The target is a putative Se/S carrier protein-like domain-containing protein from Tepidibacter, and the sequence used here may represent a single domain of it.

Target sequence: MIRYYVLFASHNDGLCFEKVLKDNSLKYTIVPTPRILSKCCGISIMLKEEVLEKVKYLINNNKLKNEGLYRVNKETKEYERVC

The binding site spans several strands, the adjoining loops and part of a helical surface. The binder is a nanobody (VHH) of 121 residues.

Starting design: QWQLVESGGGLVQAGGSLRLSCTASGFTVSSYGMGWYRQTAGNEREWVAWIYSDGGTYYADSVKGRFTISRDNAKNTVYLQMNSLKPEDTAVYYCAAADDDELGDPEYFYWGQGTPVTVSS

Predicted complex (target, then binder):
Amino acid sequence: MIRYYVLFASHNDGLCFEKVLKDNSLKYTIVPTPRILSKCCGISIMLKEEVLEKVKYLINNNKLKNEGLYRVNKETKEYERVC
Amino acid sequence: QWQLVESGGGLVQAGGSLRLSCTASGFTVSSYGMGWYRQTAGNEREWVAWIYSDGGTYYADSVKGRFTISRDNAKNTVYLQMNSLKPEDTAVYYCAAADDDELGDPEYFYWGQGTPVTVSS
């Protein structure tokens, strides 16, 4: 099973990112960051595949601050940065 | 078999305090991430606080500075100290356990039964 996580350098960056998702009616969840992605960051936004391409567009178009969008395979624990 | 048993919920006036407890059996709490979620009627469960297996803690913005999560390994128990309670903290509080790498996907959590907390004005 695949899940996507957006990481942030600050809590404020996460809140700004969330507002854009809300304004575009995109489904998301605020979650504690999985440990394999960062031991320093506590908050991330979880996304499922269905919204991924729209979110990628919004990141680029709106210059949304973030520390990476990561794809995580929950079965294998493999991950990669996808933008 | 794994079990999580919550206790400590109840009715409290605004400004008051409660301490929730979550005692685990079948596994060692220090080997997993442990935390608390809460749910109001008609809404999805909302993350409140988390303690990673290495002891790091994080809080939702709405409770930061008021709630404290802690762990007592000798009692195999995780606590949520809730201070300065507000009516908007009213919810059913659920204890959860997961591998630290499974965070952010509640479908893979082990859940307690929930303990209701009501904060009256």

Numbering is sequential along each chain and follows no antibody scheme. Target residues are always identified as such, and all others belong to the binder. All structures and shifts in binding described here are computed, not measured. Each round makes one change to the current lead, initially the starting design, and the change is carried forward only if predicted binding improves.

## Round 1: E102Y

E102 in CDR3 forms salt bridges with target K74 and K77. If E102Y were made, binding would probably be about the same. The tyrosine rests against target K74, while G104 gains a backbone hydrogen bond to target Y5 and P106 meets target V31. These gains may offset the lost salt bridges.

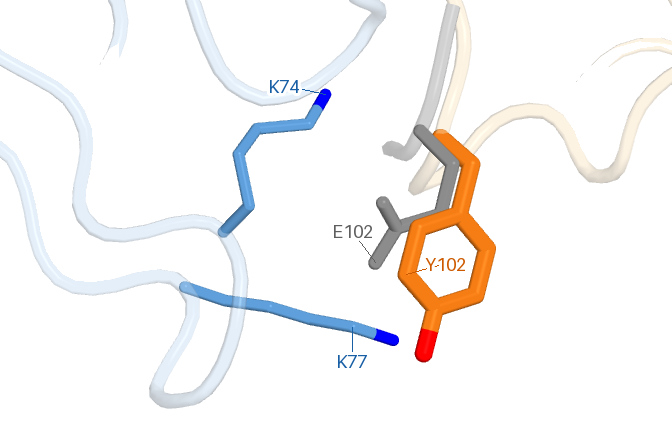
E102Y beside target K74 and K77, with the old side chain gray, the new one orange and target residues blue. The close-ups each come from a single predicted structure, whose polar contacts are dashed; the text follows the consensus of the predictions, so the two can differ.

## Round 2: W50G

W50 in CDR2 lies against target P32. With W50G, the binder likely ranks below the current lead. The variant cannot be placed reliably on the target, so its contacts are unknown. Removing the indole plausibly takes away a broad nonpolar surface suited to the proline ring.

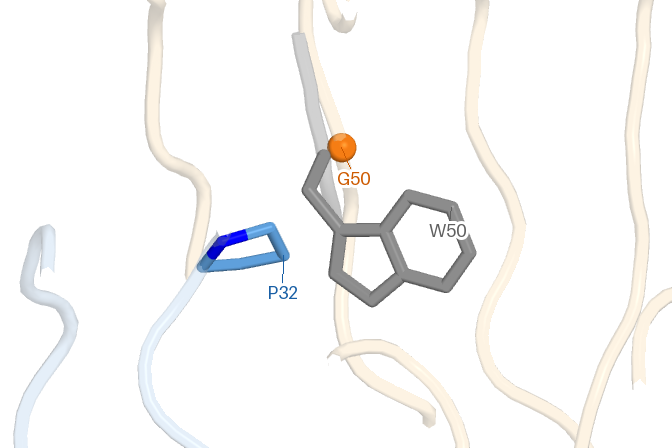
W50G, shown with target P32.

## Round 3: D101W

D101 in CDR3 hydrogen-bonds to the backbone of target I36 and contacts target I36 and K77. Predicted binding after D101W is essentially unchanged. Tryptophan keeps both neighbours but loses the hydrogen bond, while G104 gains one to target Y5 and L103 leaves target P32. The aspartate appears dispensable in this setting.

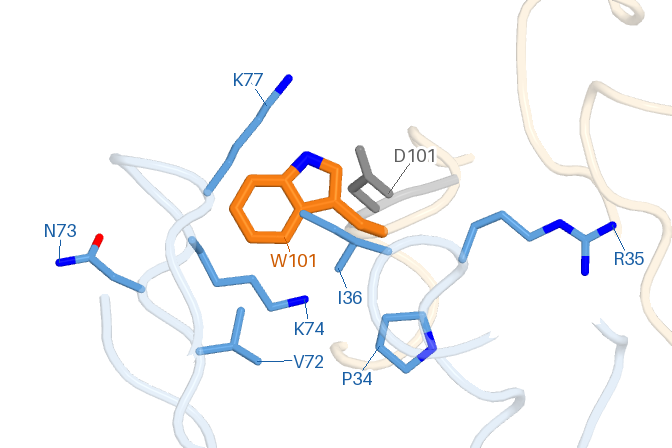
D101W among target residues including P34, I36, K74 and K77.

## Round 4: D105E

D105 in CDR3 sits against target R3 and forms a salt bridge with it. For the D105E variant, predicted affinity falls relative to the current lead. No dependable model of the complex emerges. Because the charge is conserved, the loss suggests that the shorter side chain positions its carboxylate more suitably.

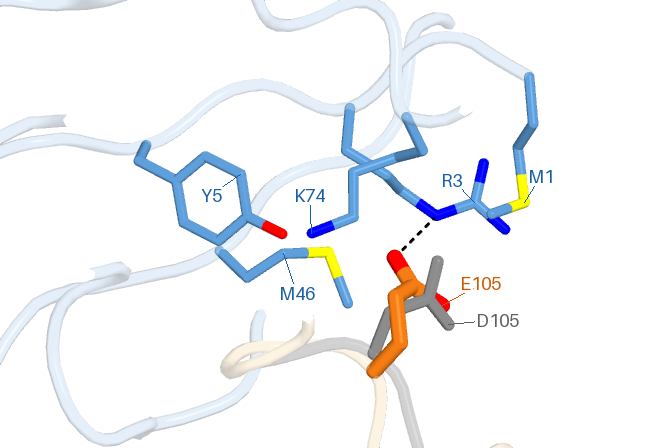
D105E with target M1, R3, Y5, M46 and K74.

## Round 5: D100Q

D100 in CDR3 contacts target R35, and their backbones share a hydrogen bond. If D100Q were made, binding would probably be little affected. Glutamine only grazes target R35, D101 loses its hold on target I36, and the backbone hydrogen bond to target Y5 passes from L103 to G104. A new contact between P106 and target V31 may partly compensate. The starting design remains the current lead.

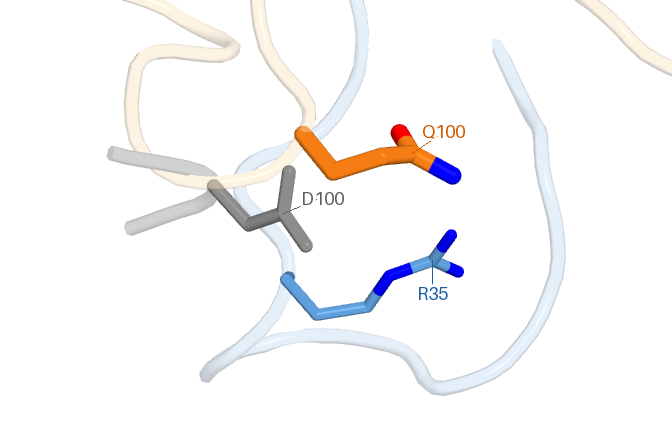
D100Q next to target R35.

## Round 6: Y108D

Y108 in CDR3 rests on target M1. With Y108D, the binder likely ranks above the current lead, and the change is carried forward. D108 forms a salt bridge with target K74, as D105 now also does, and framework D61 gains contact with target L15. Pairing acidic groups with this loop lysine appears more useful than laying a ring against the target's N-terminus.

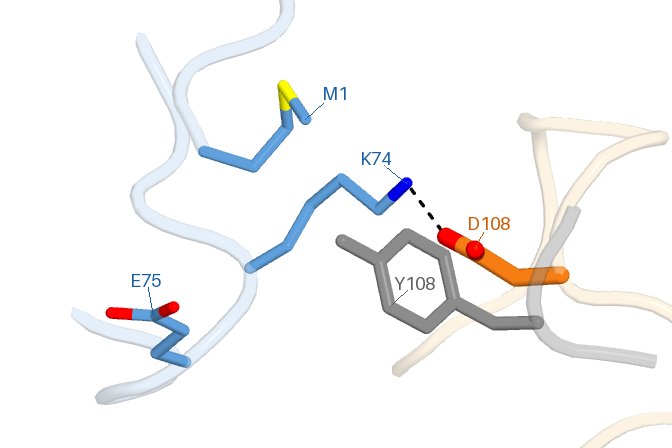
Y108D with target M1, K74 and E75.

## Round 7: D100E

D100 still touches target R35 and bonds to its backbone, without forming a salt bridge. Binding after D100E is predicted to be stronger, so this change joins Y108D in the current lead. Glutamate keeps a backbone hydrogen bond and adds a salt bridge to target R35, which loses its contacts with Y52 and D54. W47, Y52 and Y58 gain contacts with target H11, G42 and I43, respectively. Since the similarly sized glutamine made little difference on the earlier lead, the benefit may require both reach and negative charge.

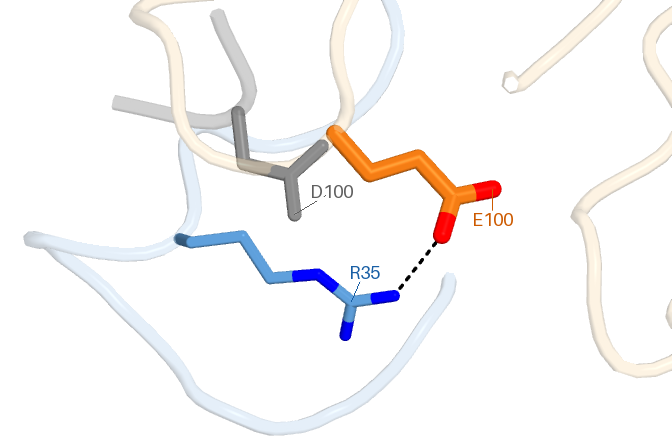
D100E next to target R35.

## Round 8: G104I

G104 in CDR3 makes only glancing contact with target Y5, V31 and P32. For the G104I variant, computed affinity drops below that of the current lead. Isoleucine lies against target V31, P32 and P34, and its backbone hydrogen-bonds to target Y5, but F109 loses contact with target P32. The branched side chain may fill this space at the expense of the surrounding loop's fit.

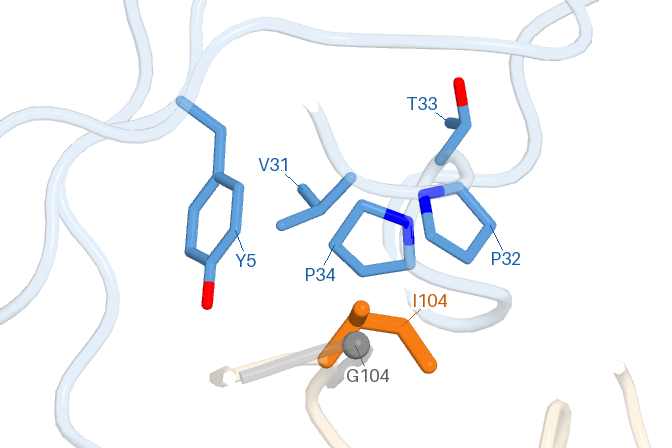
G104I with target Y5 and the target segment from V31 to P34.

## Round 9: W50M

W50 presents its aromatic face to target P32. If W50M were made, binding would probably be compromised. Methionine touches target V31 and P32, and framework E44 and E46 gain contacts with target K27 and K22, so the contacts alone do not explain the loss. Taken with the glycine result, it suggests a preference for a large, rigid ring.

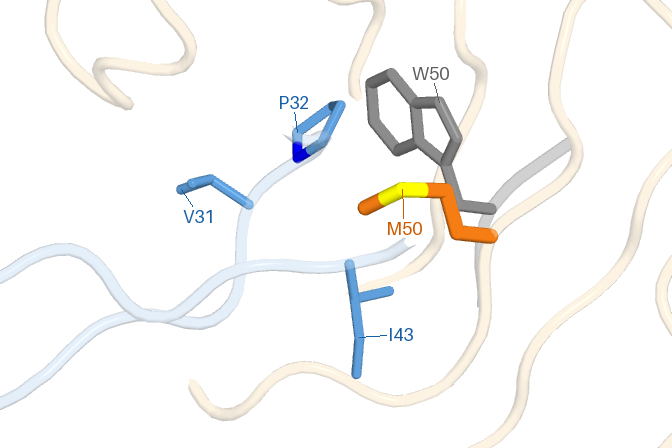
W50M with target V31, P32 and I43.

## Round 10: F109Y

F109 in CDR3 also lies against target P32. With F109Y, the binder is expected to rank below the current lead. Tyrosine keeps that contact and G104 gains a hydrogen bond to target Y5, while L103 parts from target K77. The added hydroxyl finds no evident partner on the target and may be costly in these nonpolar surroundings.

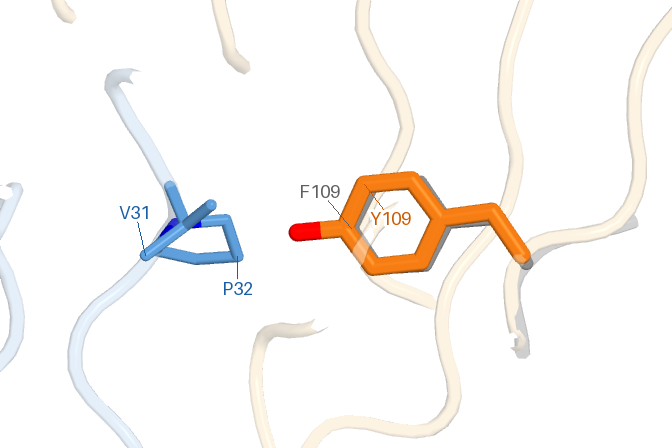
F109Y beside target V31 and P32.

## Round 11: P106E

P106 in CDR3 sits on the target strand residues V31 and M46. Modelled binding after P106E is much weaker. Glutamate loses both contacts and only brushes target T29, and new contacts at W50 and G104 do not make up the difference. The change probably both puts a charge at a hydrophobic patch and removes a ring that constrains the loop.

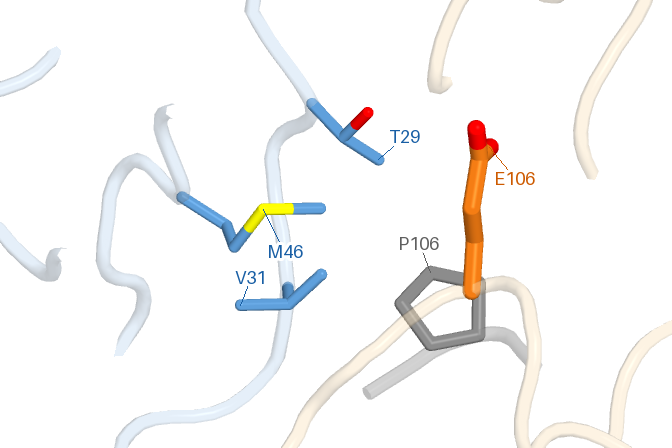
P106E with target T29, V31 and M46.

## Round 12: Y58N

Y58 in CDR2 spans target H11, C41, G42 and I43. For the Y58N variant, predicted affinity declines relative to the current lead. Asparagine retains target C41 and G42 and hydrogen-bonds to the latter's backbone, but no longer reaches target H11 or I43. Framework Y37 and W47 also lose target I30, while Y52 and D54 regain target R35. The smaller residue seems to let the binder settle into a less favorable position.

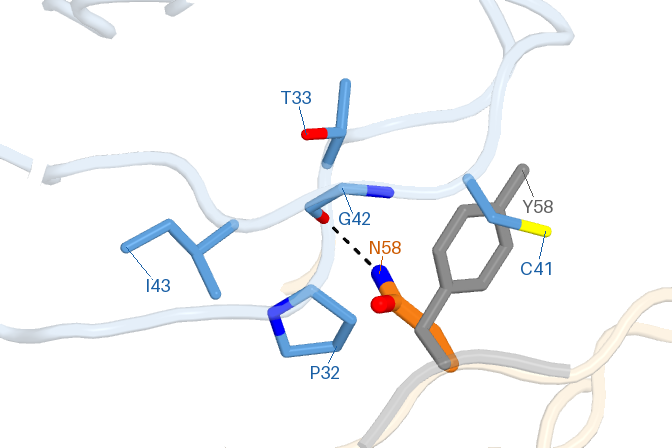
Y58N with target P32, T33, C41, G42 and I43, the old binder superimposed on the new pose.

## Round 13: Y58L

The same tyrosine, bridging target H11 and target C41 to I43, is next replaced by leucine. If Y58L were made, binding would probably be severely compromised. Leucine still touches target H11, G42 and I43 but loses target C41, and Y52 loses its hydrogen bond to the backbone of target T33. These differences only partly explain so large a drop. Both substitutions point to a need for the shape of tyrosine, which hydrophobicity alone does not supply.

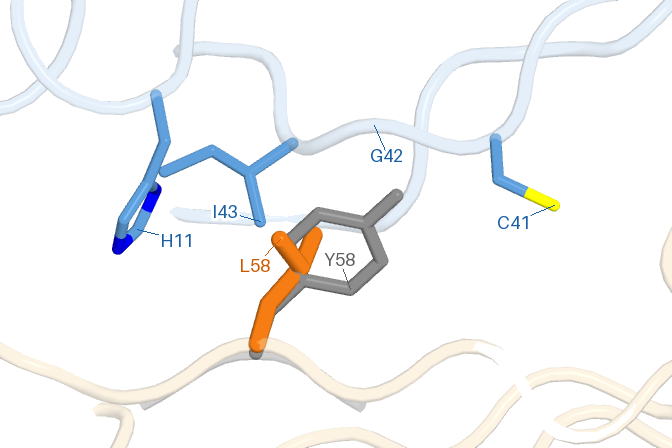
Y58L with target H11, C41, G42 and I43.

## Round 14: D108W

D108 forms the salt bridge with target K74 introduced in round 6. With D108W, the binder likely ranks far below the current lead. Tryptophan gives up the bridge and rests on target M1, as the original tyrosine did, and L103 loses target K77. Both aromatic residues thus trail aspartate, supporting the inference that charge pairing matters more than bulk here.

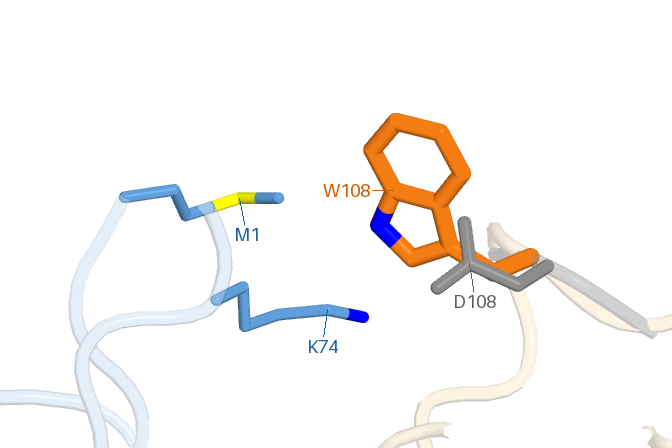
D108W with target M1 and K74.

## Round 15: D105M

D105 now forms salt bridges with target R3 and K74 and also touches target M46. Binding after D105M is computed to be weaker. Methionine contacts target R3, Y5, V72 and K74 but cannot pair with their charged groups. The salt bridges from E100 to target R35 and from E107 to target K48 also disappear. Together with D105E, this suggests that the position needs both negative charge and a short side chain.

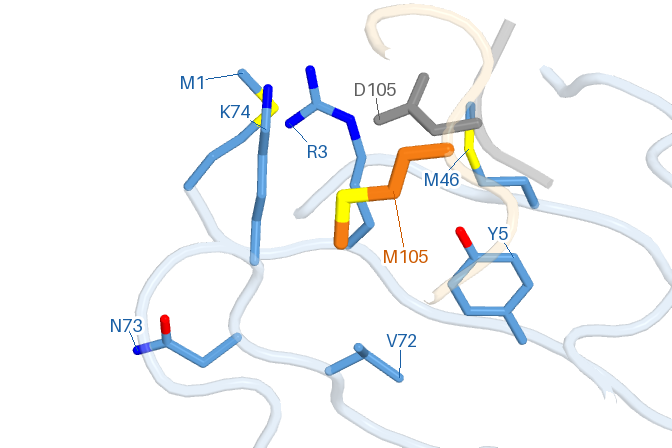
D105M among target residues including R3, Y5, M46, V72 and K74.

## Round 16: Y52F

Y52 in CDR2 lies against target P32, C41 and G42 and hydrogen-bonds to the backbone of target T33 and G42. For the Y52F variant, predicted affinity rises, and the change enters the current lead. Phenylalanine loses the hydrogen bonds but keeps the ring contacts, and both it and W50 now reach target I43. Closer nonpolar packing, with no hydroxyl to strip of water, may outweigh the lost bonds.

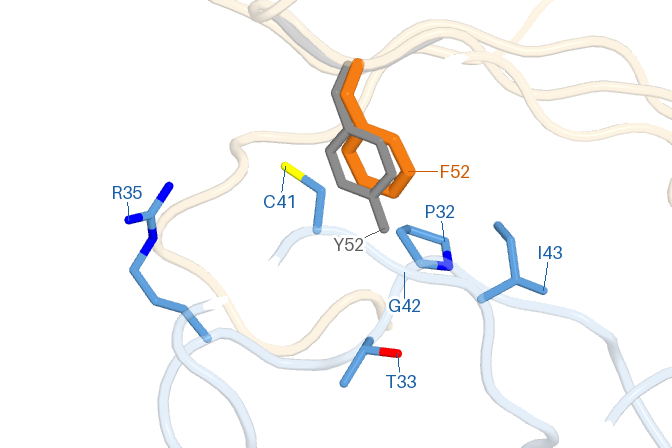
Y52F among target residues including P32, T33, C41, G42 and I43.

## Round 17: G104P

G104 still only skims target Y5, V31 and P32. If G104P were made, binding would probably be improved, so the change is kept. Proline contacts target V31, P32 and P34 and takes over from L103 the backbone hydrogen bond to target Y5. L103 gains packing against target Y5 and P34, and F109 against target V31. Isoleucine reached the same partners as proline yet fared worse than glycine, so the advantage likely lies in the compact ring and its restraint on the backbone.

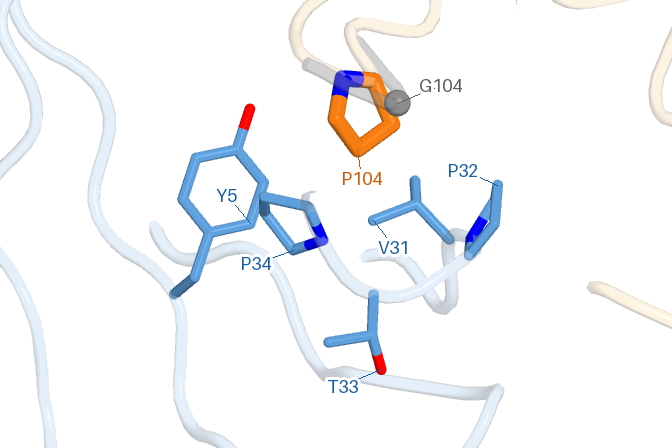
G104P with target Y5 and the target segment from V31 to P34.

## Round 18: L103D

L103 in CDR3 nestles among target R3, Y5, P34, V72 and K74. With L103D, the binder is predicted to rank far below the current lead. Aspartate loses all of these contacts and instead touches and hydrogen-bonds to target Y79. Despite the basic residues around it, this pocket appears to need a hydrophobic occupant.

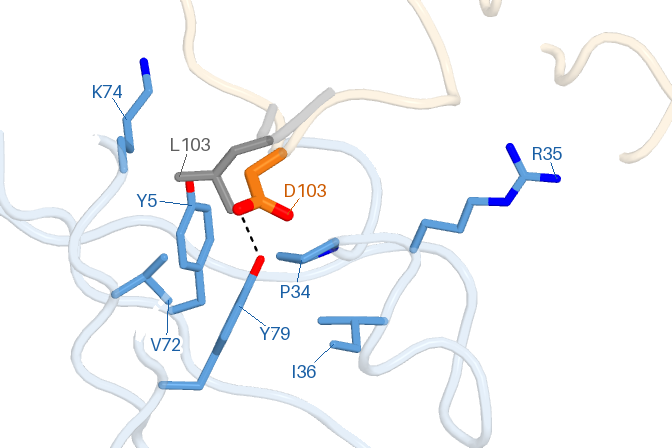
L103D among target residues including Y5, P34, V72, K74 and Y79.

## Final design and target preferences

The best design of the series is the lead from round 17, Y52F+D100E+G104P+Y108D. Its predicted binding is far better than that of the starting design, and its interface is modelled with confidence.

Final design: QWQLVESGGGLVQAGGSLRLSCTASGFTVSSYGMGWYRQTAGNEREWVAWIFSDGGTYYADSVKGRFTISRDNAKNTVYLQMNSLKPEDTAVYYCAAADEDELPDPEDFYWGQGTPVTVSS

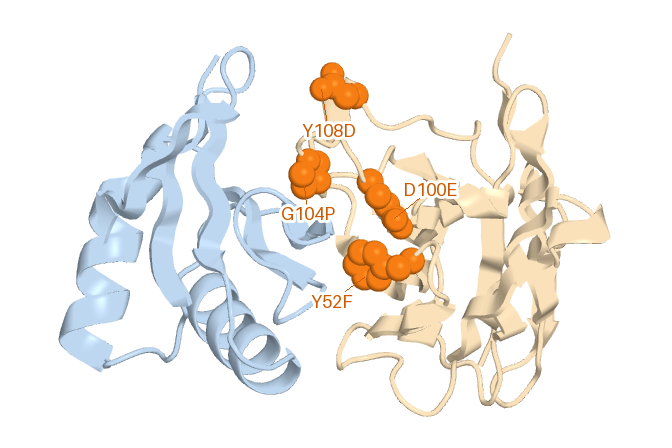
The whole final complex, with the target pale blue, the binder pale orange and the side chains that differ from the start as orange spheres.

The predictions favor an aromatic surface over target P32, G42, I43 and H11, supplied by W50, F52 and Y58. Positions 50 and 58 do best with their original rings, and position 52 does better without a hydroxyl. Framework Y37, E44, W47 and D61 extend the modelled interface, although no round tests them.

In CDR3, the predictions favor closely fitting nonpolar residues: leucine at 103 between target Y5, P34 and V72, prolines at 104 and 106 around target V31, and phenylalanine at 109. Acidic residues suit the basic rim, with aspartate at 105 facing target R3 and K74, and aspartate at 108 facing target K74. Glutamate is preferred at 100, though its bridge to target R35 is not among the final contacts. Positions 101 and 102 each tolerate the aromatic residue tried.

The changes to avoid, on these predictions, are smaller nonaromatic residues at 50 or 58, acidic residues at 103 or 106, isoleucine at 104, longer side chains at 105, aromatic residues at 108 and an added hydroxyl at 109.